The target was Cryptic neisserial protein 1 from Neisseria gonorrhoeae.

Target sequence: AGFSQKDTPINTRYRETPEEAAAREFKEHTAELPPLPDAHSDGWFDIYVDENYGKQPKILLDSLQIMPAPDGSIRYILNIRSDKGYDNLTAEGIFCARSSIGFGNGKLSSYKVFGYGDTVNSRWIQPRNAEWKPIGGTLGRNDALRAVLYQAFCEGGVPADTQGLVQRLKERAGRYAPSMKPHDK

Starting minibinder, 92 residues: MKMITIELNFETNVEKGVKVGKKLKKEGYEVTYYSVDEKGKTKKEISAEQFKNGEIIEVLVPASKLEIVFEEYIDELDKELDVEVEIFEVKN

A model of the two together, with the target as the first chain:
């Protein structure tokens, strides 16, 4: 009588936690956007893409969120400032696919734009028909930027909290960040 | 009157881009087509007939018209998955 109960895996490591199951069945969480931030306030982190990237991308550290399961995406606000100093504010999200588990849900690591900043009227323009788009493999002008954010947030596993996300940006996405990639082999 | 630039980049559907550009121009908005160098830094104005995938359509709109232009002309493109939209204020 005690064999099966004693030998039953009571540790959730053998069985998916509810959080792990929800993360595998992605479902977008609907949330209101924060007020449009000041494009020139403190708290913008300069993202380094490469020496030939023609824009000045920045991410607002206080905007970082990890959405609750089953979403699990990372939400943030960018200012992809042009060479001429024109601010281009966007509210975006990145979903990090869990490749290490190998389940065939089919959803790739993706991004979505939730809002475009109208700095003249201090409001967001929210697209009605936006879709999650795969990161990488596109010709979009900001694809390289999103690849840097993917490497910071997703590779090696999504951090547990926003403080971990900030540390990842400082380690992987700044101008003088170490040029290291996680090696899984 | 403050003006806002909408930049559109098309990966494959250049014909849709030119069509939207012509509709916006017919409505009275300033529409300009640009080629870009390999690094994406230098823009040179071209005609709609010269427009190719990966190049830029710029639409200059009054800030008061931004939401209407976006809802009527841009939202449908955003769902096509092969267009990138950027919006920024033009400063004098």
């Amino acid at each position: 009588a005690g064999f099966s109960q004693k030998d039953t895996p009571i540790n959730t490591r053998y069985r998916e936690t509810p959080e792990e199951a929800a993360a595998r069945e992605f479902k977008e969480h609907t949330a209101e956007l924060p007020p449009l931030p000041d494009a020139h306030s403190d708290g913008w982190f300069d993202i380094y893409v490469d020496e030939n990237y023609g824009k000045q991308p920045k991410i607002l550290l206080d905007s970082l969120q990890i959405m609750p399961a089953p979403d699990g995406s990372i939400r943030y606000i960018l200012n992809i400032r042009s060479d001429k100093g024109y601010d281009n504010l966007t509210a975006e999200g990145i979903f990090c696919a869990r490749s290490s588990i190998g389940f065939g849900n089919g959803k790739l690591s993706s991004y979505k734009v939730f809002g475009y900043g109208d700095t003249v009227n201090s409001r967001w323009i929210q697209p009605r028909n936006a879709e999650w788009k795969p990161i990488g493999g596109t010709l979009g002008r900001n694809d390289a930027l999103r690849a840097v954010l993917y490497q910071a947030f997703c590779e090696g596993g999504v951090p547990a909290d926003t403080q971990g996300l900030v540390q990842r940006l400082k380690e992987r996405a700044g101008r003088y960040a170490p040029s290291m990639k996680p090696h899984d082999k | 009157m403050k003006m806002i630039t909408i930049e559109l980049n098309f990966e494959t559907n250049v014909e849709k881009g030119v069509k939207v550009g012509k509709k916006l121009k017919k409505e009275g908005y300033e529409v300009t087509y640009y080629s870009v160098d390999e690094k994406g830094k230098t823009k040179k104005e071209i005609s709609a007939e010269q427009f190719k995938n990966g190049e830029i359509i710029e639409v200059l709109v009054p800030a008061s018209k931004l939401e209407i232009v976006f809802e009527e002309y841009i939202d449908e493109l955003d769902k096509e998955l092969d267009v990138e939209v950027e919006i920024f204020e033009v400063k004098n």

All structures and changes in binding described here were predicted by computation, and none was measured.

Step 1 combined I56K/F70I/D75L. The binder's Ile56 had rested against target Arg141, while in its second helix Phe70 lay on target Tyr116 and Ile125 and Asp75 formed a salt bridge with target Arg128. The variant was predicted to be probably less able to bind, so the starting design remained the current lead. Lys56 had no steady partner, Ile70 kept only target Ile125, and Leu75 traded the salt bridge for contact with target Pro127. Any of these losses could have mattered, and the whole binder also shifted.

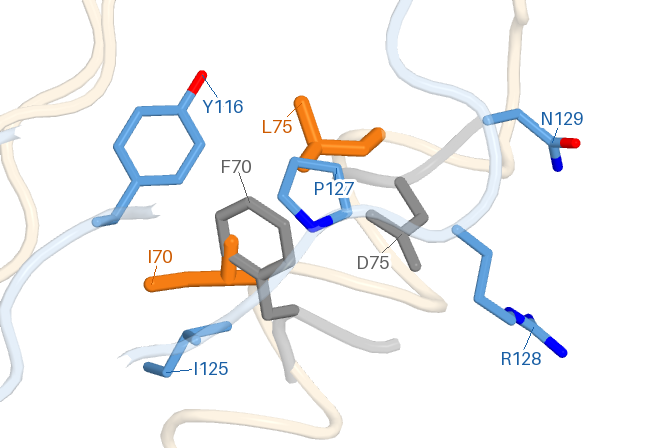
D75L and F70I are shown near target Tyr116, Ile125, Pro127 and Arg128, with old side chains gray, new ones orange and target residues blue. These views use one predicted model apiece and draw its polar contacts as dashes; some don't hold up in repeat predictions, and the text doesn't count them.

Step 2 made V85M in the binder's fifth strand, where valine had sat against target Tyr116. In the prediction, it performed far worse than the current lead. The binder could no longer be placed reliably on the target. A short, branched valine suits a strand, and the longer methionine may not have fitted beside the target's ring.

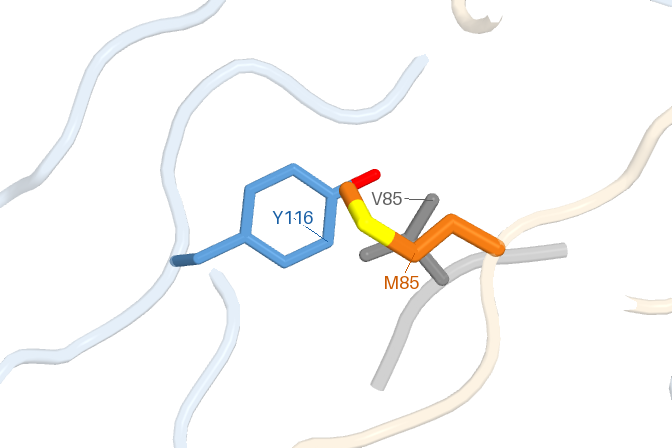
V85M is shown beside target Tyr116.

Step 3 joined K41T/L66Y/E76D. The binder's Lys41 had touched target Asn52 and Gly54, Leu66 had met target Asp118 and Ile125, and Glu76 had no steady partner. Relative to the current lead, the set lowered predicted affinity and was dropped. Thr41 kept only target Gly54, Tyr66 kept both neighbors, and Asp76 gained a hydrogen bond to target Asn129. Crowding by tyrosine or the reduced loop contact might have been responsible, but neither was tested alone.

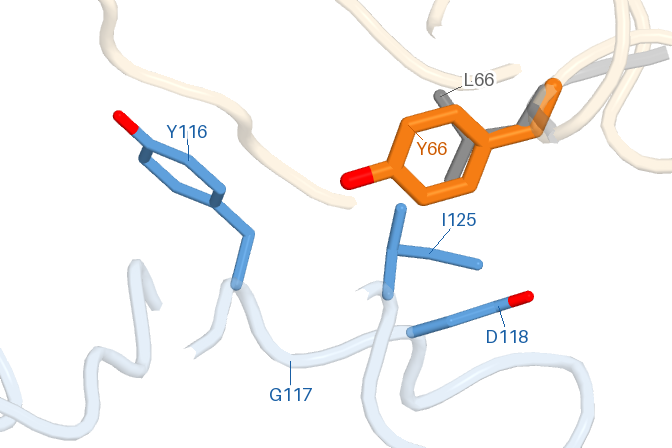
L66Y is shown with target Tyr116, Gly117, Asp118 and Ile125.

Step 4 tried K39L at a binder loop lysine that had only grazed target Asn52. The variant was expected to bind about as well as the current lead and was not kept. Leucine brushed target Asn52 and Arg141, apparently burying too little surface to benefit from being hydrophobic.

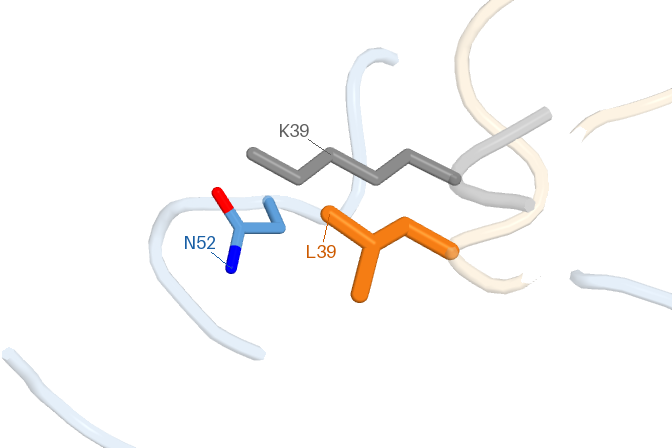
K39L is shown near target Asn52.

Step 5 made F88Y in the fifth strand, where phenylalanine had nestled against target Tyr86 and Asn88. Its modelled performance fell far below that of the current lead. No dependable bound arrangement emerged, so the cause could only be inferred: the added hydroxyl may have lacked room or a hydrogen-bonding partner.

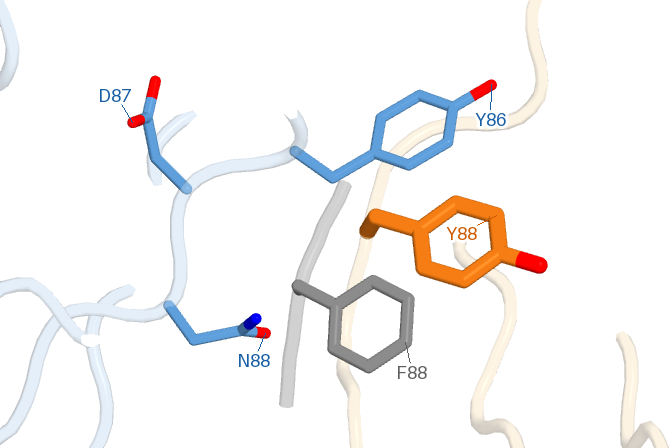
F88Y is shown with target Tyr86, Asp87 and Asn88.

Step 6 introduced E89V, replacing a loop glutamate that had hydrogen-bonded to target Thr119 and touched target Val120. Predicted affinity stayed near baseline, and the current lead stood. Val89 formed a backbone-to-backbone hydrogen bond with target Asp87, which, along with new contacts elsewhere, may have offset the loss.

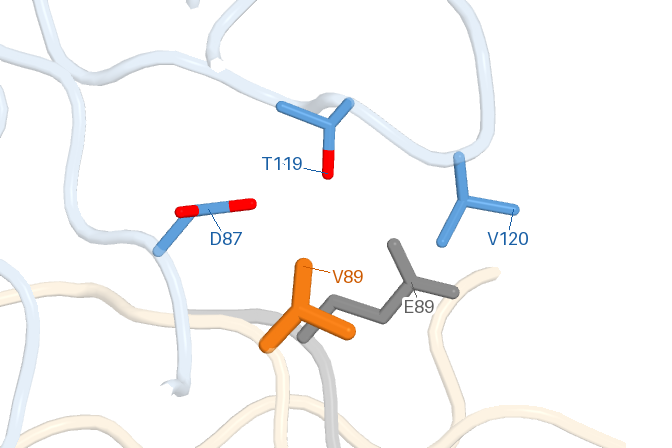
E89V is shown with target Asp87, Thr119 and Val120.

Step 7 made D78H in the second helix, where aspartate had only skimmed target Tyr116, Pro127 and Ala130. The variant was predicted to be far better able to bind and became the current lead. His78 hydrogen-bonded to target Tyr116 and lay against that residue and target Pro127 and Asn129, while the binder's Leu81 gained a backbone hydrogen bond to target Lys133. A ring offering both polar atoms and a flat face plausibly suited this patch, though the gain may also have reflected how the neighboring loop settled.

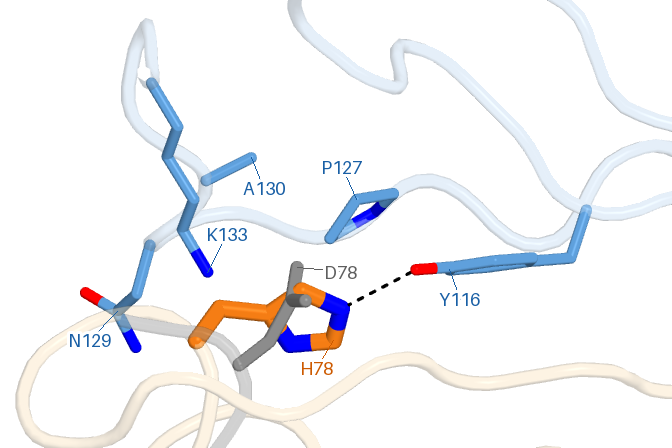
D78H is shown with target Tyr116, Pro127, Asn129, Ala130 and Lys133.

Step 8 tested E67D, shortening a helix glutamate that had both leaned on target Arg123 and formed a salt bridge with it. The variant was modelled on par with the current lead and was not adopted. Asp67 kept the salt bridge without the packing, suggesting that side-chain length mattered little while the charges still paired.

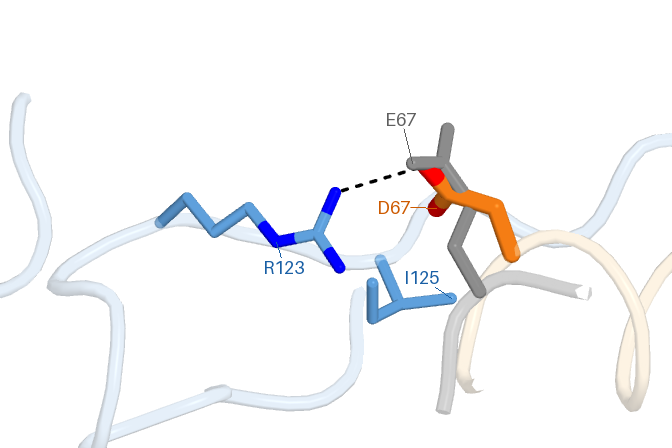
E67D is shown with target Arg123 and Ile125.

Step 9 placed I4D in the first strand, where isoleucine had touched target Val120. Computed affinity remained about level with the current lead, which was retained. Asp4 still reached that valine, and the binder's Ile6 moved into contact with it as Lys2 withdrew. This spot did not seem to require a hydrophobic residue at position 4.

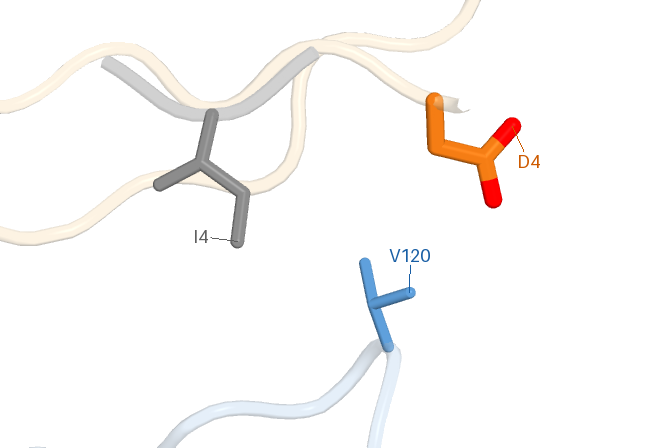
I4D is shown near target Val120, with the old binder laid onto the new pose.

Step 10 tried H78S, removing the ring that had hydrogen-bonded to target Tyr116 and touched target Pro127 and Asn129. The variant was expected to be about as able to bind, and His78 stayed in the current lead. Ser78 met target Asn129 and Ala130, and its backbone hydrogen-bonded to target Lys133. A small polar residue could apparently compensate through different contacts.

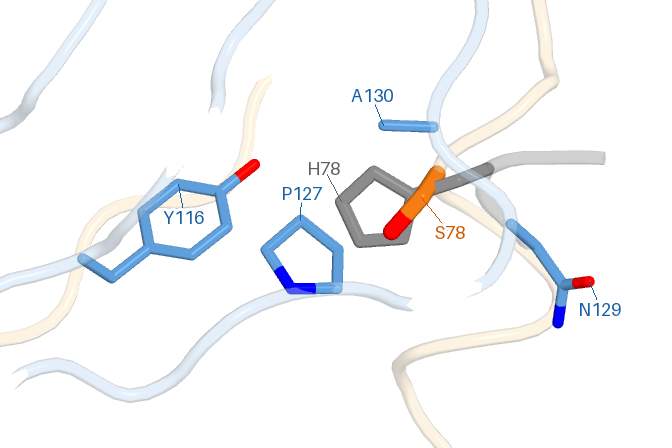
H78S is shown with target Tyr116, Pro127, Asn129 and Ala130.

Step 11 reversed a charge with K39E, at a lysine then resting on target Asn52. In the prediction it performed much like the current lead and was set aside. Glu39 only grazed that asparagine and formed no salt bridge, which may explain why the sign of the charge mattered little.

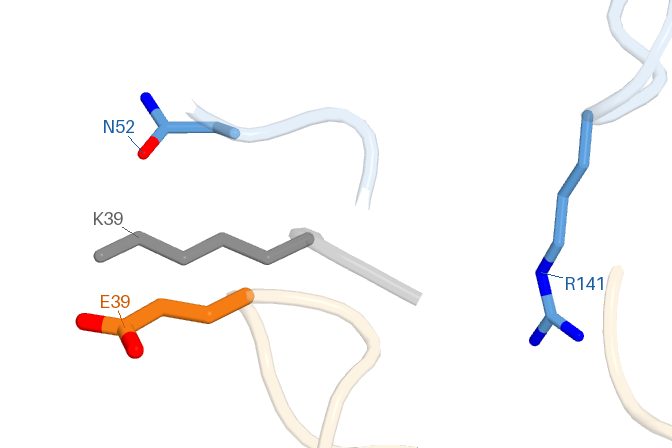
K39E is shown with target Asn52 and Arg141.

Step 12 made E11G in a binder loop. The glutamate had lain along target Thr138 and Leu139 and hydrogen-bonded to the target backbone at Leu139 and Gly140. The substitution lowered predicted affinity relative to the current lead. Gly11 kept only a faint contact with target Leu139. Losing the side chain's contacts probably hurt, and glycine may also have loosened the loop.

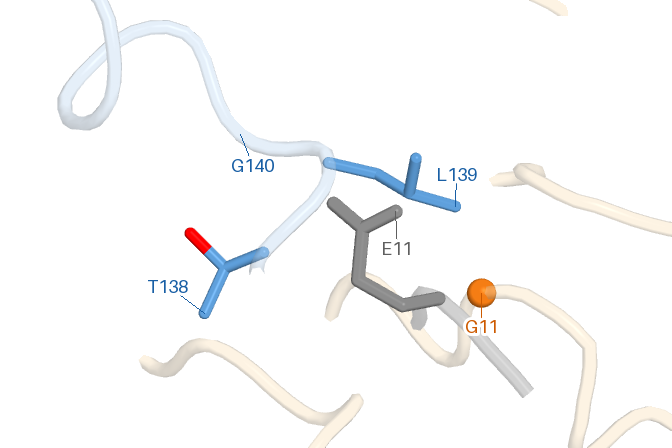
E11G is shown with target Thr138, Leu139 and Gly140.

Step 13 combined K41V/L81W/E86S. The binder's Lys41 had touched target Gly54, and its Leu81 backbone had hydrogen-bonded to target Lys133. Its Glu86 had made a salt bridge, a packing contact and a hydrogen bond with target Lys55, Asn88 and Asn142, respectively. The variant was predicted to bind better and became the current lead. Val41 stayed against target Gly54, Trp81 merely brushed target Lys133, and Ser86 skimmed target Asn88 and Tyr116. The binder's Val90 replaced its Lys91 against target Tyr86. These contacts did not explain the gain, and no single substitution could be credited.

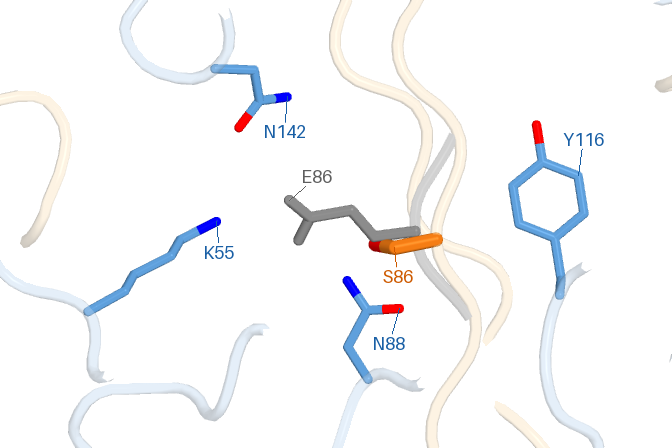
E86S is shown with target Lys55, Asn88, Tyr116 and Asn142.

Step 14 tested D75Q, where aspartate had touched target Pro127 and Arg128 and hydrogen-bonded to the latter's backbone. Modelled performance roughly matched the current lead, which was kept. Gln75 preserved those contacts and added a hydrogen bond to the backbone of target Gln126. Backbone partners need no charged side chain, so a neutral amide plausibly served as well.

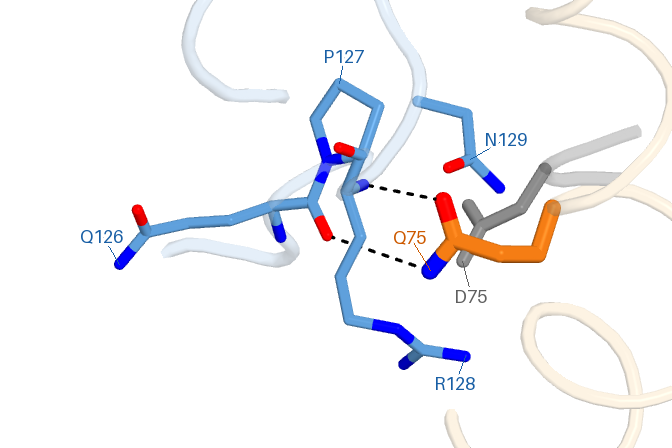
D75Q is shown with target Gln126, Pro127, Arg128 and Asn129.

Step 15 restored a starting residue with H78D. Histidine had been hydrogen-bonded to target Tyr116 and in contact with target Pro127 and Ala130. Predicted affinity held near baseline, and the current lead kept histidine. Asp78 now formed a salt bridge with target Lys133, which it had lacked in the starting design. The large advantage of histidine in step 7 therefore seemed to depend on the surrounding sequence.

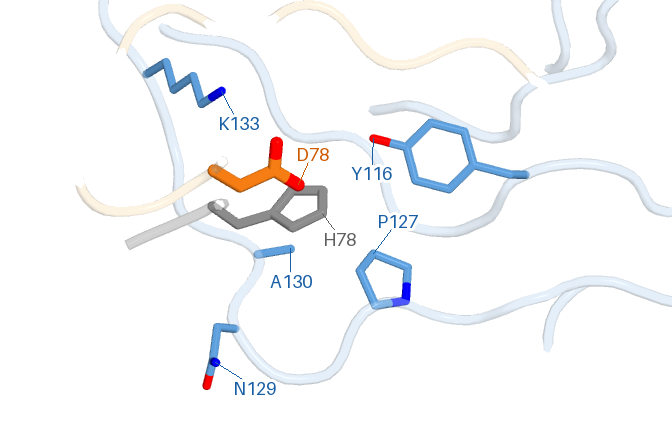
H78D is shown with target Tyr116, Pro127, Ala130 and Lys133.

Step 16 repeated K39E, now at a lysine whose backbone hydrogen-bonded to target Arg141. The variant was expected to bind about as well as the current lead and was not carried forward. Glu39 settled against target Asn52, and the binder's Val83 gained a backbone hydrogen bond to target Lys133. The loop appeared able to exchange partners at little cost.

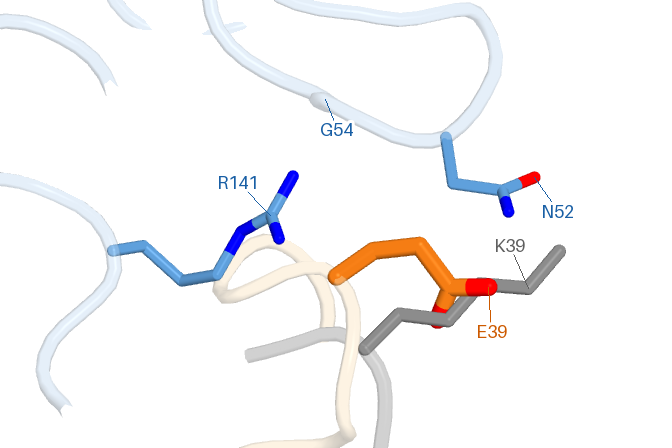
K39E is shown with target Asn52, Gly54 and Arg141.

Step 17 made E11T, at a glutamate that by then touched only target Gly140. Its computed performance was on par with the current lead, which stood. Thr11 kept the same contact. Taken with the glycine result in an earlier background, this suggested that having a side chain here mattered more than having a charge.

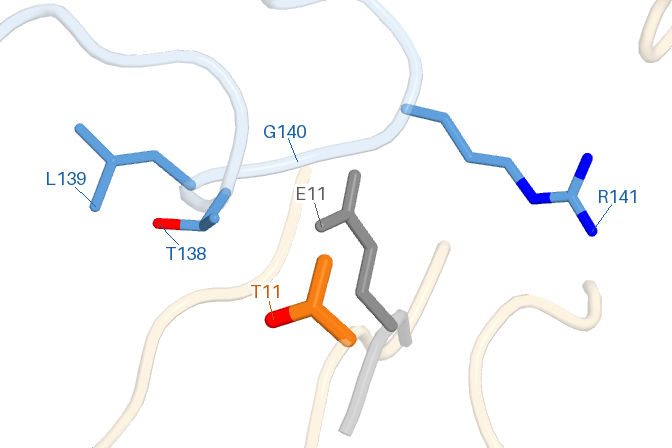
E11T is shown with target Thr138, Leu139, Gly140 and Arg141.

Step 18 joined K39E/H78E/D82N. The binder's Lys39 backbone had bonded to target Arg141, its His78 had engaged target Tyr116, Pro127 and Ala130, and its Asp82 had no steady partner. The set lowered predicted affinity from that of the current lead. Glu78 kept the hydrogen bond and packing with target Tyr116 but lost the other two neighbors, while Glu39 and Asn82 only grazed target Asn52 and Leu139, respectively. Since K39E alone had been neutral, the cost probably came from H78E, D82N or the combination.

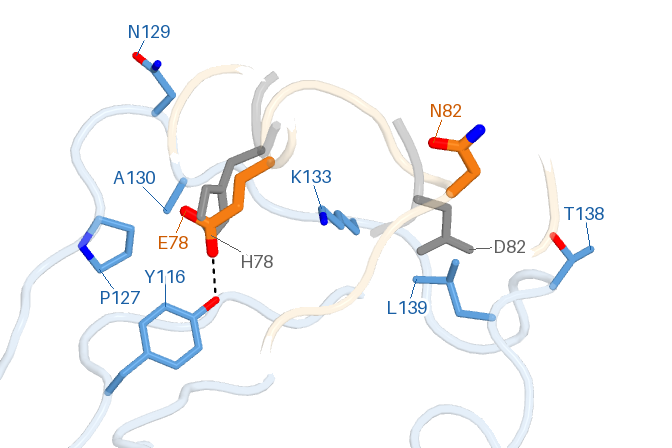
H78E and D82N are shown with target Tyr116, Pro127, Ala130, Lys133 and Leu139.

Step 19 tried W81D, at a loop tryptophan in marginal contact with target Lys133. The variant was predicted to be slightly better able to bind and became the current lead. Asp81 also only brushed that lysine, and the binder's Asp37 gained a backbone hydrogen bond to target Arg141. A small acid may have suited the nearby positive charge better than a large, little-used ring, although no salt bridge appeared.

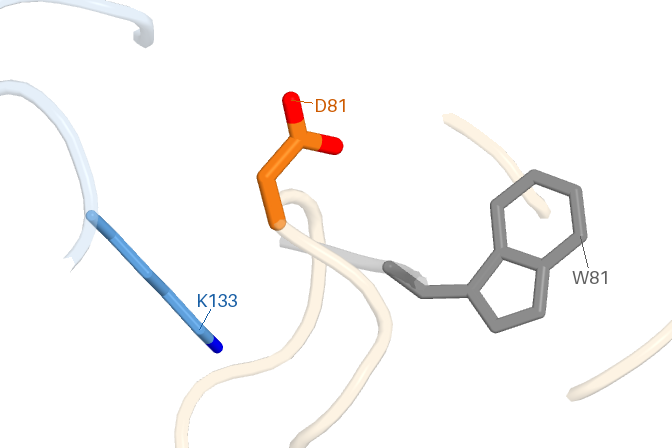
W81D is shown near target Lys133, with the old binder laid onto the new pose.

The best design was the lead from step 19, which differed from the start by K41V/D78H/L81D/E86S. It was predicted to bind far better than the start, with a confidently modelled interface.

Final sequence: MKMITIELNFETNVEKGVKVGKKLKKEGYEVTYYSVDEKGVTKKEISAEQFKNGEIIEVLVPASKLEIVFEEYIDELHKEDDVEVSIFEVKN

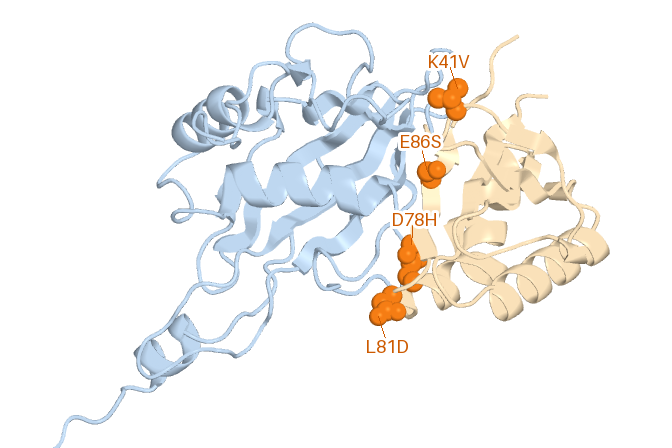
The final complex is shown with the target pale blue, the binder pale orange and the side chains that differ from the start as orange spheres.

Overall, the predictions favored a binder whose second helix and fifth strand met around target Tyr116. On the strand, they favored compact Val85 against that tyrosine and an unsubstituted Phe88 ring against target Tyr86, with binder Ile87 adding packing and Glu84 bonding to target Tyr111, Asn142 and Arg146. On the helix, the best design kept hydrophobic Leu66 and Phe70 over target Ile125, though both were changed only in combinations. Either acid served at position 67 opposite target Arg123, and aspartate or glutamine served at 75 along the target backbone. Histidine at 78 gave the largest predicted gain, but serine matched it, as did aspartate in a later background.

Binder positions 4, 39 and 89 tolerated the substitutions tried singly, position 11 accepted glutamate or threonine, and aspartate was slightly preferred to tryptophan at 81. Val41 and Ser86 were supported only as part of a group. The predictions weighed against glycine at 11 and, most strongly, against methionine at 85 and tyrosine at 88.